The target was type III pantothenate kinase from Arenimonas.

Target sequence: MADILIDSGNSRLKLARREPVGWQRVAALDFDDAHALEQALAVLAAPDVERVFLASVSKGWRAERLDYLLSGLRVPVHPIESMAEIGRLRVAYAQPRQLGVDRFLALLAASDDARDCLLLSFGSALTVDALAADGRHLGGLIAPSPAFQWQAMRDRFPGLFERQGDAGLLADNTADALATGIRHQLLGMLQRVLDGAFGGAEVPVLVGGGDAGIWLPQLPGRVEAAPDLVFLGMLRYIELNGA

Starting nanobody, numbered sequentially: QVQLQESGGGLVAAGGSLRLSCAASGNNLDNYFFGWYRQAPGKERELVASIIFRFFKLYADSVKGRFTISRDNAKNTVYLAMASLKPEDTAVYYCAAVDYESSDGPFGSEEAYDYWGQGTQVTVSS

This is the structural model for those sequences.
Amino acid sequence: MADILIDSGNSRLKLARREPVGWQRVAALDFDDAHALEQALAVLAAPDVERVFLASVSKGWRAERLDYLLSGLRVPVHPIESMAEIGRLRVAYAQPRQLGVDRFLALLAASDDARDCLLLSFGSALTVDALAADGRHLGGLIAPSPAFQWQAMRDRFPGLFERQGDAGLLADNTADALATGIRHQLLGMLQRVLDGAFGGAEVPVLVGGGDAGIWLPQLPGRVEAAPDLVFLGMLRYIELNGA
Amino acid sequence: QVQLQESGGGLVAAGGSLRLSCAASGNNLDNYFFGWYRQAPGKERELVASIIFRFFKLYADSVKGRFTISRDNAKNTVYLAMASLKPEDTAVYYCAAVDYESSDGPFGSEEAYDYWGQGTQVTVSS
């Protein structure tokens, strides 16, 4: 008896397997991979799978391909949508459906913690969300991720940024200048939020997403690694709704 | 490189309470997930509770509402507070740990955990 959990983003399709007292990651697939949907189907079609839970922020052809794949399954598919409240979590957005379901689920997972905190996520976009100890989401921000910025500059200026540079305070070559700018934007933005959020009190920053490992040693503040918050949020969502 | 030692087991009457402790030693323990397992005579070892990232807690259905897992990071100690004990809770209780970066899923089957304590006996009399 198992559930499959799907976290579908703008570039990656991630799958986990949930069992009565545990879970495990089973795939992280690139939508551009010619075999990605075949691999996803093998996971989804396993004989002991009884339900599928879907958290998707995917758009366009990726969403259409995922819908097509899921429409062929013989088990129920349960889409998860952001809600105004669930358990302790109270979402700040006036229209909760506008909050990406990945951010909603990460907030839900973190809401078990009785601490004021920031959630910093390195996904397709960079996001920060503030969560109060009592479960109130206080709002957040969205910014271009370092990876997105790097790619955008390479696309706009072909041949100019062939090597990835090293960040410093200031640079004396073009590759390092771009790396320096990207790093200052990330660290400066986070520092500004740290200085102002929760009246300037020092709070933990829960850090997740694909590039978290690259950035964790460099981040200011009291940082804590928190991978898989979207999947953990899905576990909590199922628990709260499936009794 | 991680060592775990359980304590706090013993004999208790049904309806009573106990608190188990798991003292952990090693480097970089903040990156570790912890779980409590139990093994009744003649049974397979089963997960009772786990704590992930210092705060995210999961419980087996059989203990929800009666048991509480917690973690004191300053003391590197994980606790299992057990209340409303029943004879079927009689087992050897084991503390287990795994580095979250080395695991595909830090809870589930016992094979996900790399480090185990020696166990502490809990006996609940009728």

All structures, and all verdicts on whether a change helped, harmed or spared binding, were computed rather than measured.

## Trial 1: L58Q

The binder's Leu58, in CDR2, grazed target Arg236. Replacing it with glutamine was predicted to leave binding about the same, and the parent sequence was kept. Gln58 found no steady partner, and neighboring Lys57 lost its backbone hydrogen bond to Arg236. The leucine had probably contributed little.

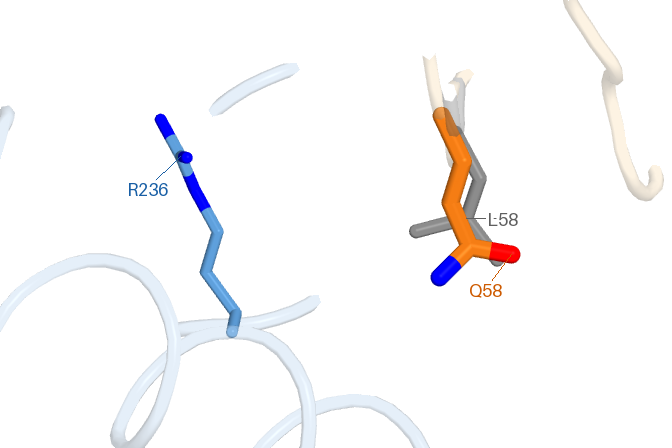
L58Q near target Arg236, with the old side chain gray, the new one orange and target residues blue. Here and below, any dashes link polar atoms that lie close in one sampled model; the description keeps to bonds found in a majority of the models.

## Trial 2: F55I, K57Y, F107I

The binder's Phe55 lay against target Ala110, Asp112, Asp113 and Leu206, Lys57 made a backbone hydrogen bond to target Arg236, and Phe107 in CDR3 met target Trp23. The variant was predicted to bind far worse and was discarded. It could not be placed reliably on the target. Losing two contacting rings may have been responsible, but no change was isolated.

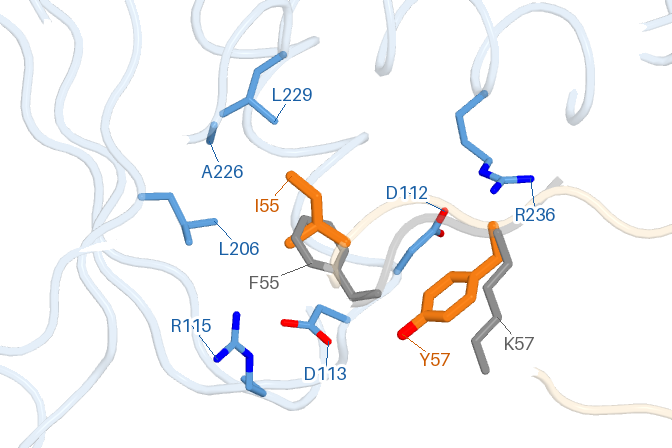
F55I and K57Y near target Asp112, Asp113, Leu206 and Arg236.

## Trial 3: F53I

Phe53 in CDR2 rested against target Ala226, Pro227 and Leu232. Isoleucine was computed to be favorable and entered the parent sequence. Ile53 kept the same partners, while binder Asp104 gained packing with target Arg25. A compact, branched side chain may have fitted this nonpolar patch more comfortably than a ring.

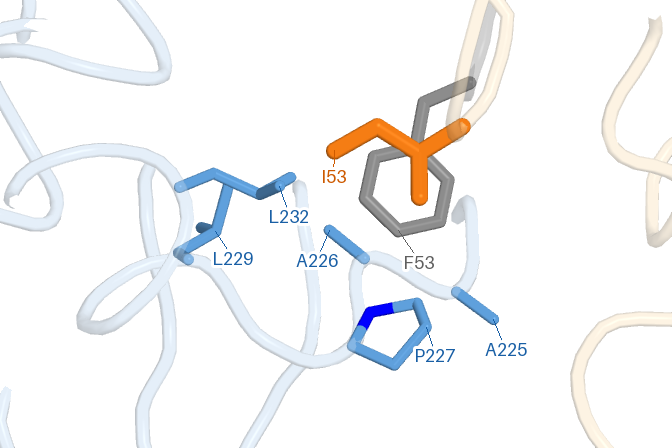
F53I beside target Ala226, Pro227 and Leu232.

## Trial 4: D30S

Asp30 in CDR1 had no lasting contact with the target. With serine there, the nanobody was predicted to bind worse, so aspartate stayed. Ser30 made no steady contact either, leaving the result unexplained by the interface.

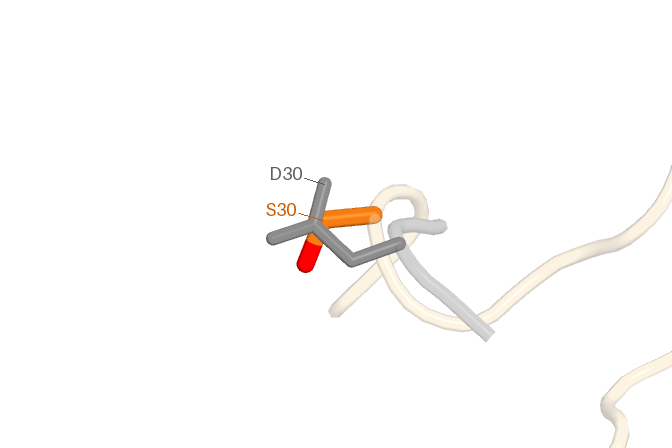
D30S, with no target residue close enough to show.

## Trial 5: F55N, Y100W, G105W

Besides Phe55, these changes replaced binder Tyr100, which touched target Pro227 and made a backbone hydrogen bond to Arg25, and binder Gly105, which brushed target Trp23 and Gln24. The set was computed to be highly unfavorable and was dropped. No dependable binding geometry emerged. Asparagine may have been too small and polar to replace Phe55, or the tryptophans may have crowded CDR3.

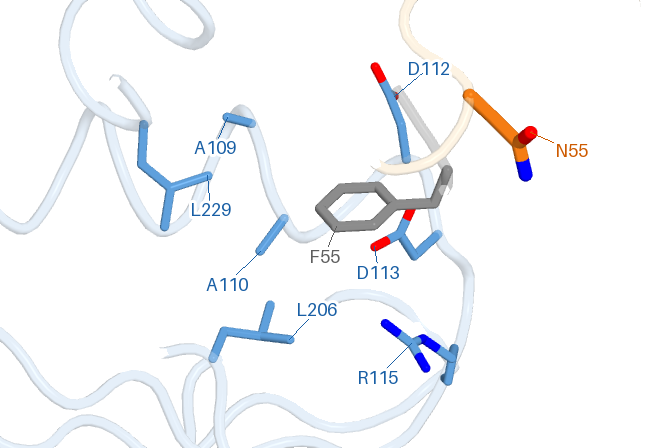
F55N near target Ala110, Asp112, Asp113 and Leu206.

## Trial 6: F33H

Phe33 in CDR1 only skimmed target Arg25. Histidine made essentially no difference to predicted binding and was not adopted. His33 had no steady partner, suggesting that this position mattered little to the interface.

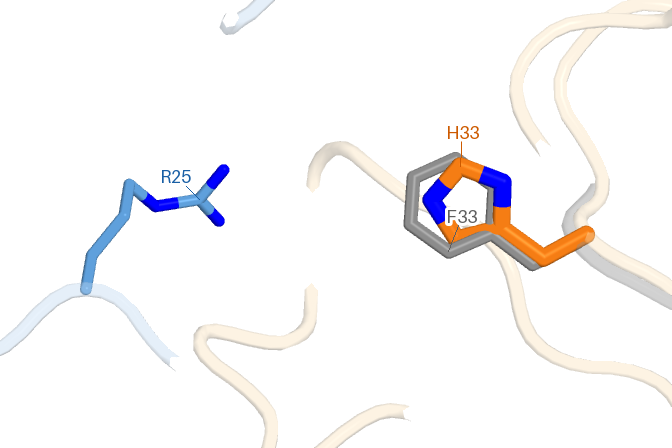
F33H near target Arg25.

## Trial 7: L58Q, P106F

Pro106 in CDR3 touched target Gln24, while binder Leu58 lightly met target Trp23, Leu235 and Arg236. The pair was computed to be roughly neutral, and the parent sequence stood. Phe106 spread across target Glu19, Val21, Gly22, Trp23 and Gln24, but binder Asp104 lost its salt bridge and backbone pairing with target Arg25. Gains and losses may have canceled.

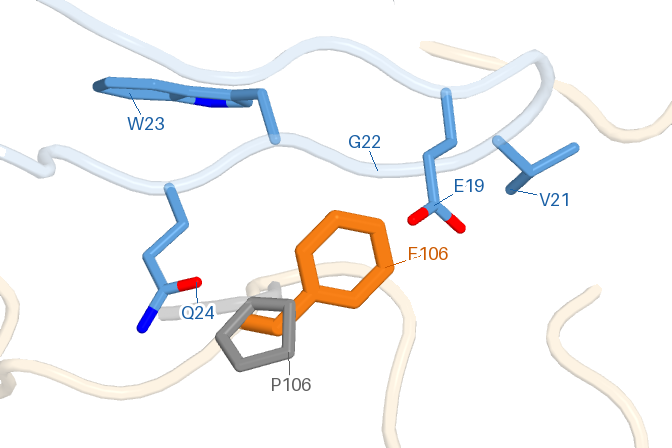
P106F beside target Glu19 and Val21 through Gln24.

## Trial 8: F56Y, L58I

Phe56 in CDR2 contacted target Ala109, Asp112, Leu232 and Arg236, and binder Leu58 lay at the interface's edge. This variant was predicted to bind much worse and was set aside. Tyr56 met only target Leu232 and Leu235, Ile58 just reached target Trp23, and binder Lys57 lost its hydrogen bond. The added hydroxyl may have displaced the ring from a snug site, although L58I could share the blame.

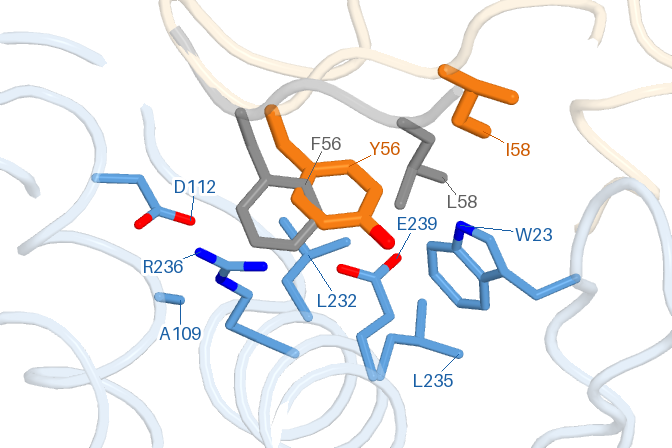
F56Y and L58I near target Trp23, Ala109, Leu232 and Arg236.

## Trial 9: I53F, L58Q, S102E

The binder's Ile53 sat against target Ala226, Pro227 and Leu232, Leu58 made only glancing contacts, and Ser102 had no steady ones. The combination was computed to be unfavorable and was not kept. Phe53 met the same patch and Glu102 found no partner, while binder Arg54 lost packing with target Glu224. Undoing F53I was a likely cause.

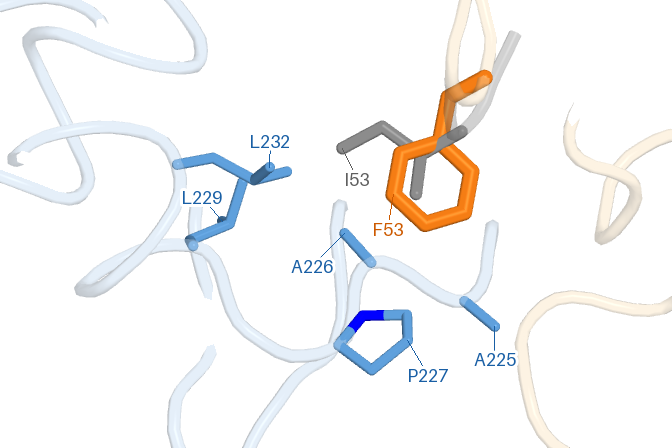
I53F beside target Ala226, Pro227 and Leu232.

## Trial 10: I53F, L58Q, P106F

The changes of trial 7 were combined with replacement of binder Ile53, still on its nonpolar patch. The result was predicted to bind worse, leaving the parent sequence unchanged. Phe106 again reached widely, but Phe53 missed target Leu232. Only position 53 distinguished this variant from the neutral one in trial 7, which again pointed to a preference for isoleucine.

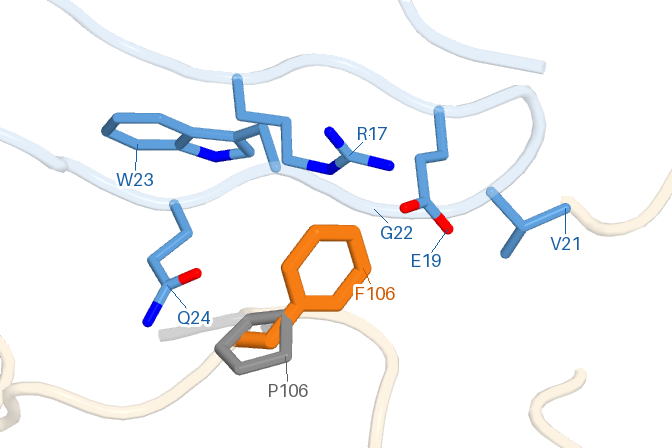
P106F near target Glu19, Gly22, Trp23 and Gln24.

## Trial 11: F33A, E101D, D104E

Binder Asp104 engaged target Arg25 through packing, a salt bridge and a backbone hydrogen bond. Binder Phe33 grazed the same arginine, and Glu101 had no steady partner. The variant was predicted to bind better and became the parent sequence. Ala33 and Asp101 made no lasting contacts, and Glu104 only brushed target Gln24 and Arg25, but binder Tyr100 gained packing and a hydrogen bond with target Asp228. CDR3 may have settled into a better position, though no single change could be credited.

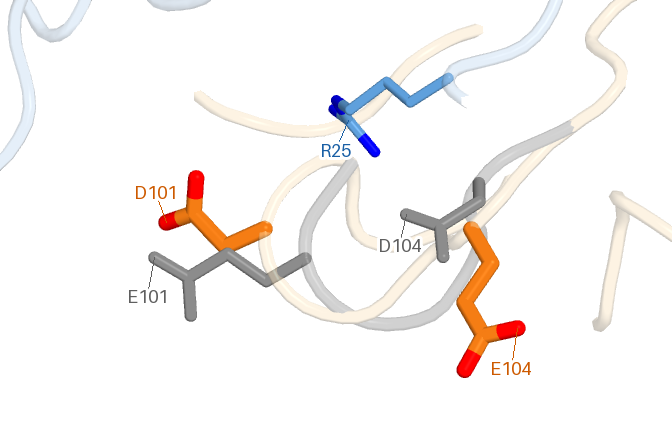
D104E and E101D, shown with target Arg25.

## Trial 12: I53F, L58Q, E104D

Binder Ile53 now touched target Pro227 and Leu232, while Leu58 and Glu104 met the target only lightly. These changes were computed to be unfavorable and were rejected. Asp104 recovered its interactions with target Arg25, but binder Arg54 traded its salt bridge with target Glu224 for one with Asp113, close to the positive Arg115. Binder Ile52 also lost target Leu232. Disturbance of CDR2 may have outweighed any recovery in CDR3.

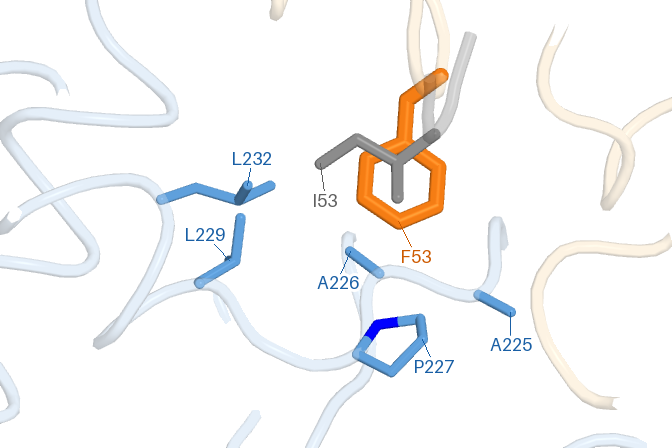
I53F near target Ala226, Pro227 and Leu232.

## Trial 13: D101E, P106F

In CDR3, Asp101 lacked a steady partner and Pro106 touched target Gln24. The pair was predicted to bind better and was carried forward. Glu101 reached target Pro227, Phe106 covered target Glu19 and Val21 through Gln24, and binder Tyr100 gained contacts with target Trp23 and Arg25. Unlike in trial 7, the parent sequence had no salt bridge from position 104 to lose, which may have let the ring's broader coverage pay off.

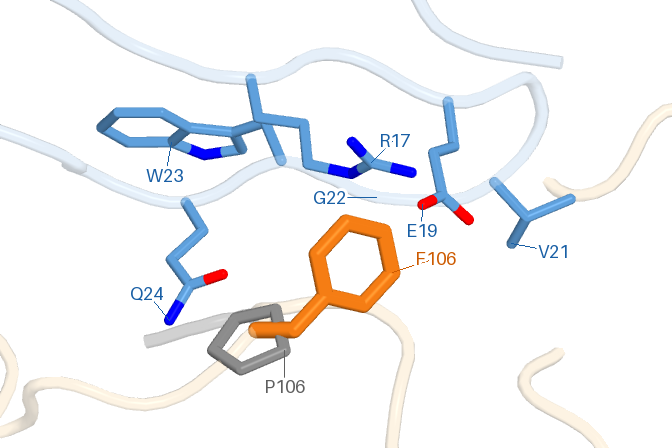
P106F beside target Glu19, Val21, Gly22, Trp23 and Gln24.

## Trial 14: I53L, R54I

Binder Ile53 lay against target Pro227 and Leu232, and binder Arg54 formed a salt bridge with target Glu224, despite sitting near target Arg115. The changes were computed to be strongly unfavorable and were abandoned. Leu53 still covered the nonpolar patch, whereas Ile54 scarcely reached Glu224. Loss of the charge pair was the likelier cause.

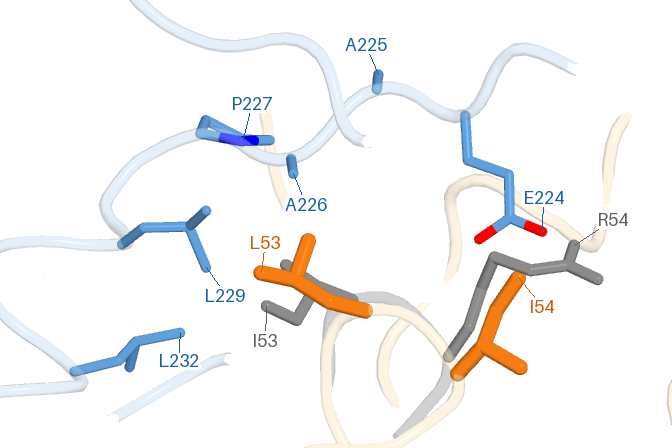
I53L and R54I near target Glu224, Pro227 and Leu232.

## Trial 15: F55T, F106L, F107L

Three binder rings were replaced: Phe55 in its site by target Leu206, Phe106 along target Glu19 and Val21 through Gln24, and Phe107 against target Trp23. Predicted binding fell sharply, and the parent sequence was retained. Thr55 touched only target Asp113, and Leu106 only Trp23 and Gln24. Leu107 kept a backbone hydrogen bond to Trp23 but lost the packing. The smaller side chains apparently covered too little surface.

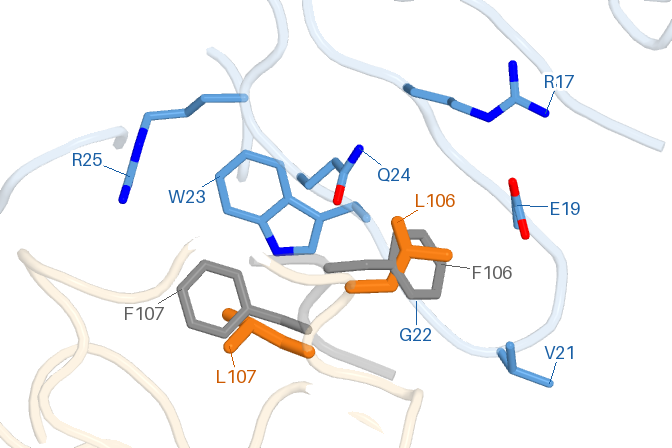
F106L and F107L beside target Val21, Trp23 and Gln24.

## Trial 16: F55G, K57R, F107M

Binder Phe55 still occupied its site, Lys57 made its backbone hydrogen bond to target Arg236, and Phe107 both packed and hydrogen-bonded with target Trp23. The variant was predicted to bind far worse and was not retained. Its placement on the target was uncertain. As in trial 2, removing both rings was a plausible cause.

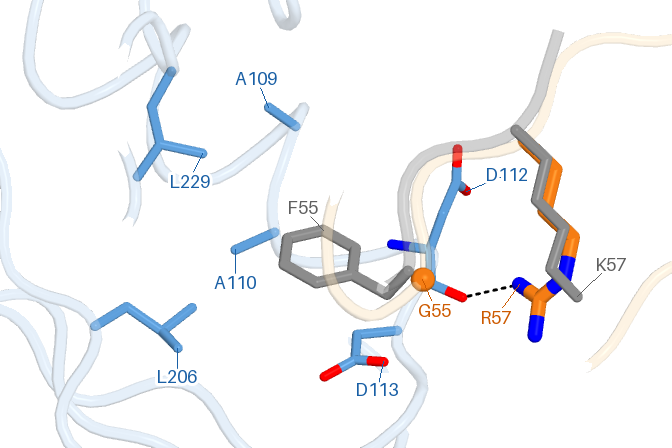
F55G and K57R near target Ala110, Asp112, Asp113 and Leu206.

## What the predictions favor

The best design came from trial 13. It carried F33A, F53I, D104E and P106F and was predicted to bind far better than the starting nanobody, with a confidently modelled interface.

Final sequence: QVQLQESGGGLVAAGGSLRLSCAASGNNLDNYAFGWYRQAPGKERELVASIIIRFFKLYADSVKGRFTISRDNAKNTVYLAMASLKPEDTAVYYCAAVDYESSEGFFGSEEAYDYWGQGTQVTVSS

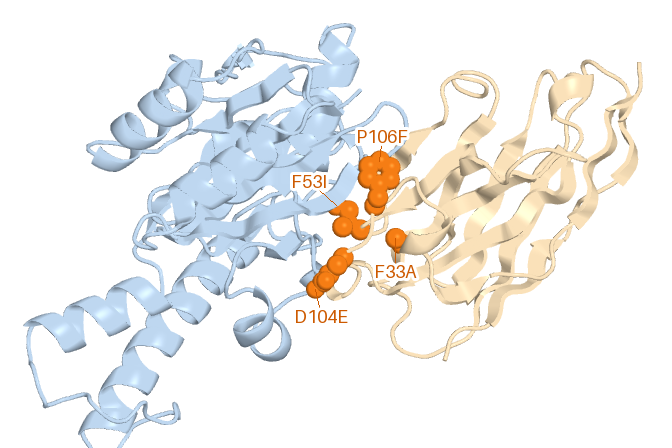
The final complex, with the target pale blue, the binder pale orange and side chains that differ from the start as orange spheres.

In CDR2, the predictions favor isoleucine over phenylalanine at 53, against target Pro227 and Leu232, and a positive side chain at 54 to pair with target Glu224. They favor phenylalanines at 55 and 56, spanning the target surface from Ala109, Ala110 and Leu206 to Leu232 and Arg236. In CDR3, they favor tyrosine at 100, reaching target Arg25, Pro227 and Asp228, and rings at 106 and 107 around target Trp23, although Phe106 accompanied a gain in only one background. Binder positions 33 and 58 appear tolerant, and a salt bridge from 104 dispensable.

The predictions argue against shrinking the contacting rings, adding a hydroxyl at 56 or removing the charge at 54, though each was tested only alongside other changes. They also disfavor serine in place of binder Asp30, even though that position made no steady contact with the target.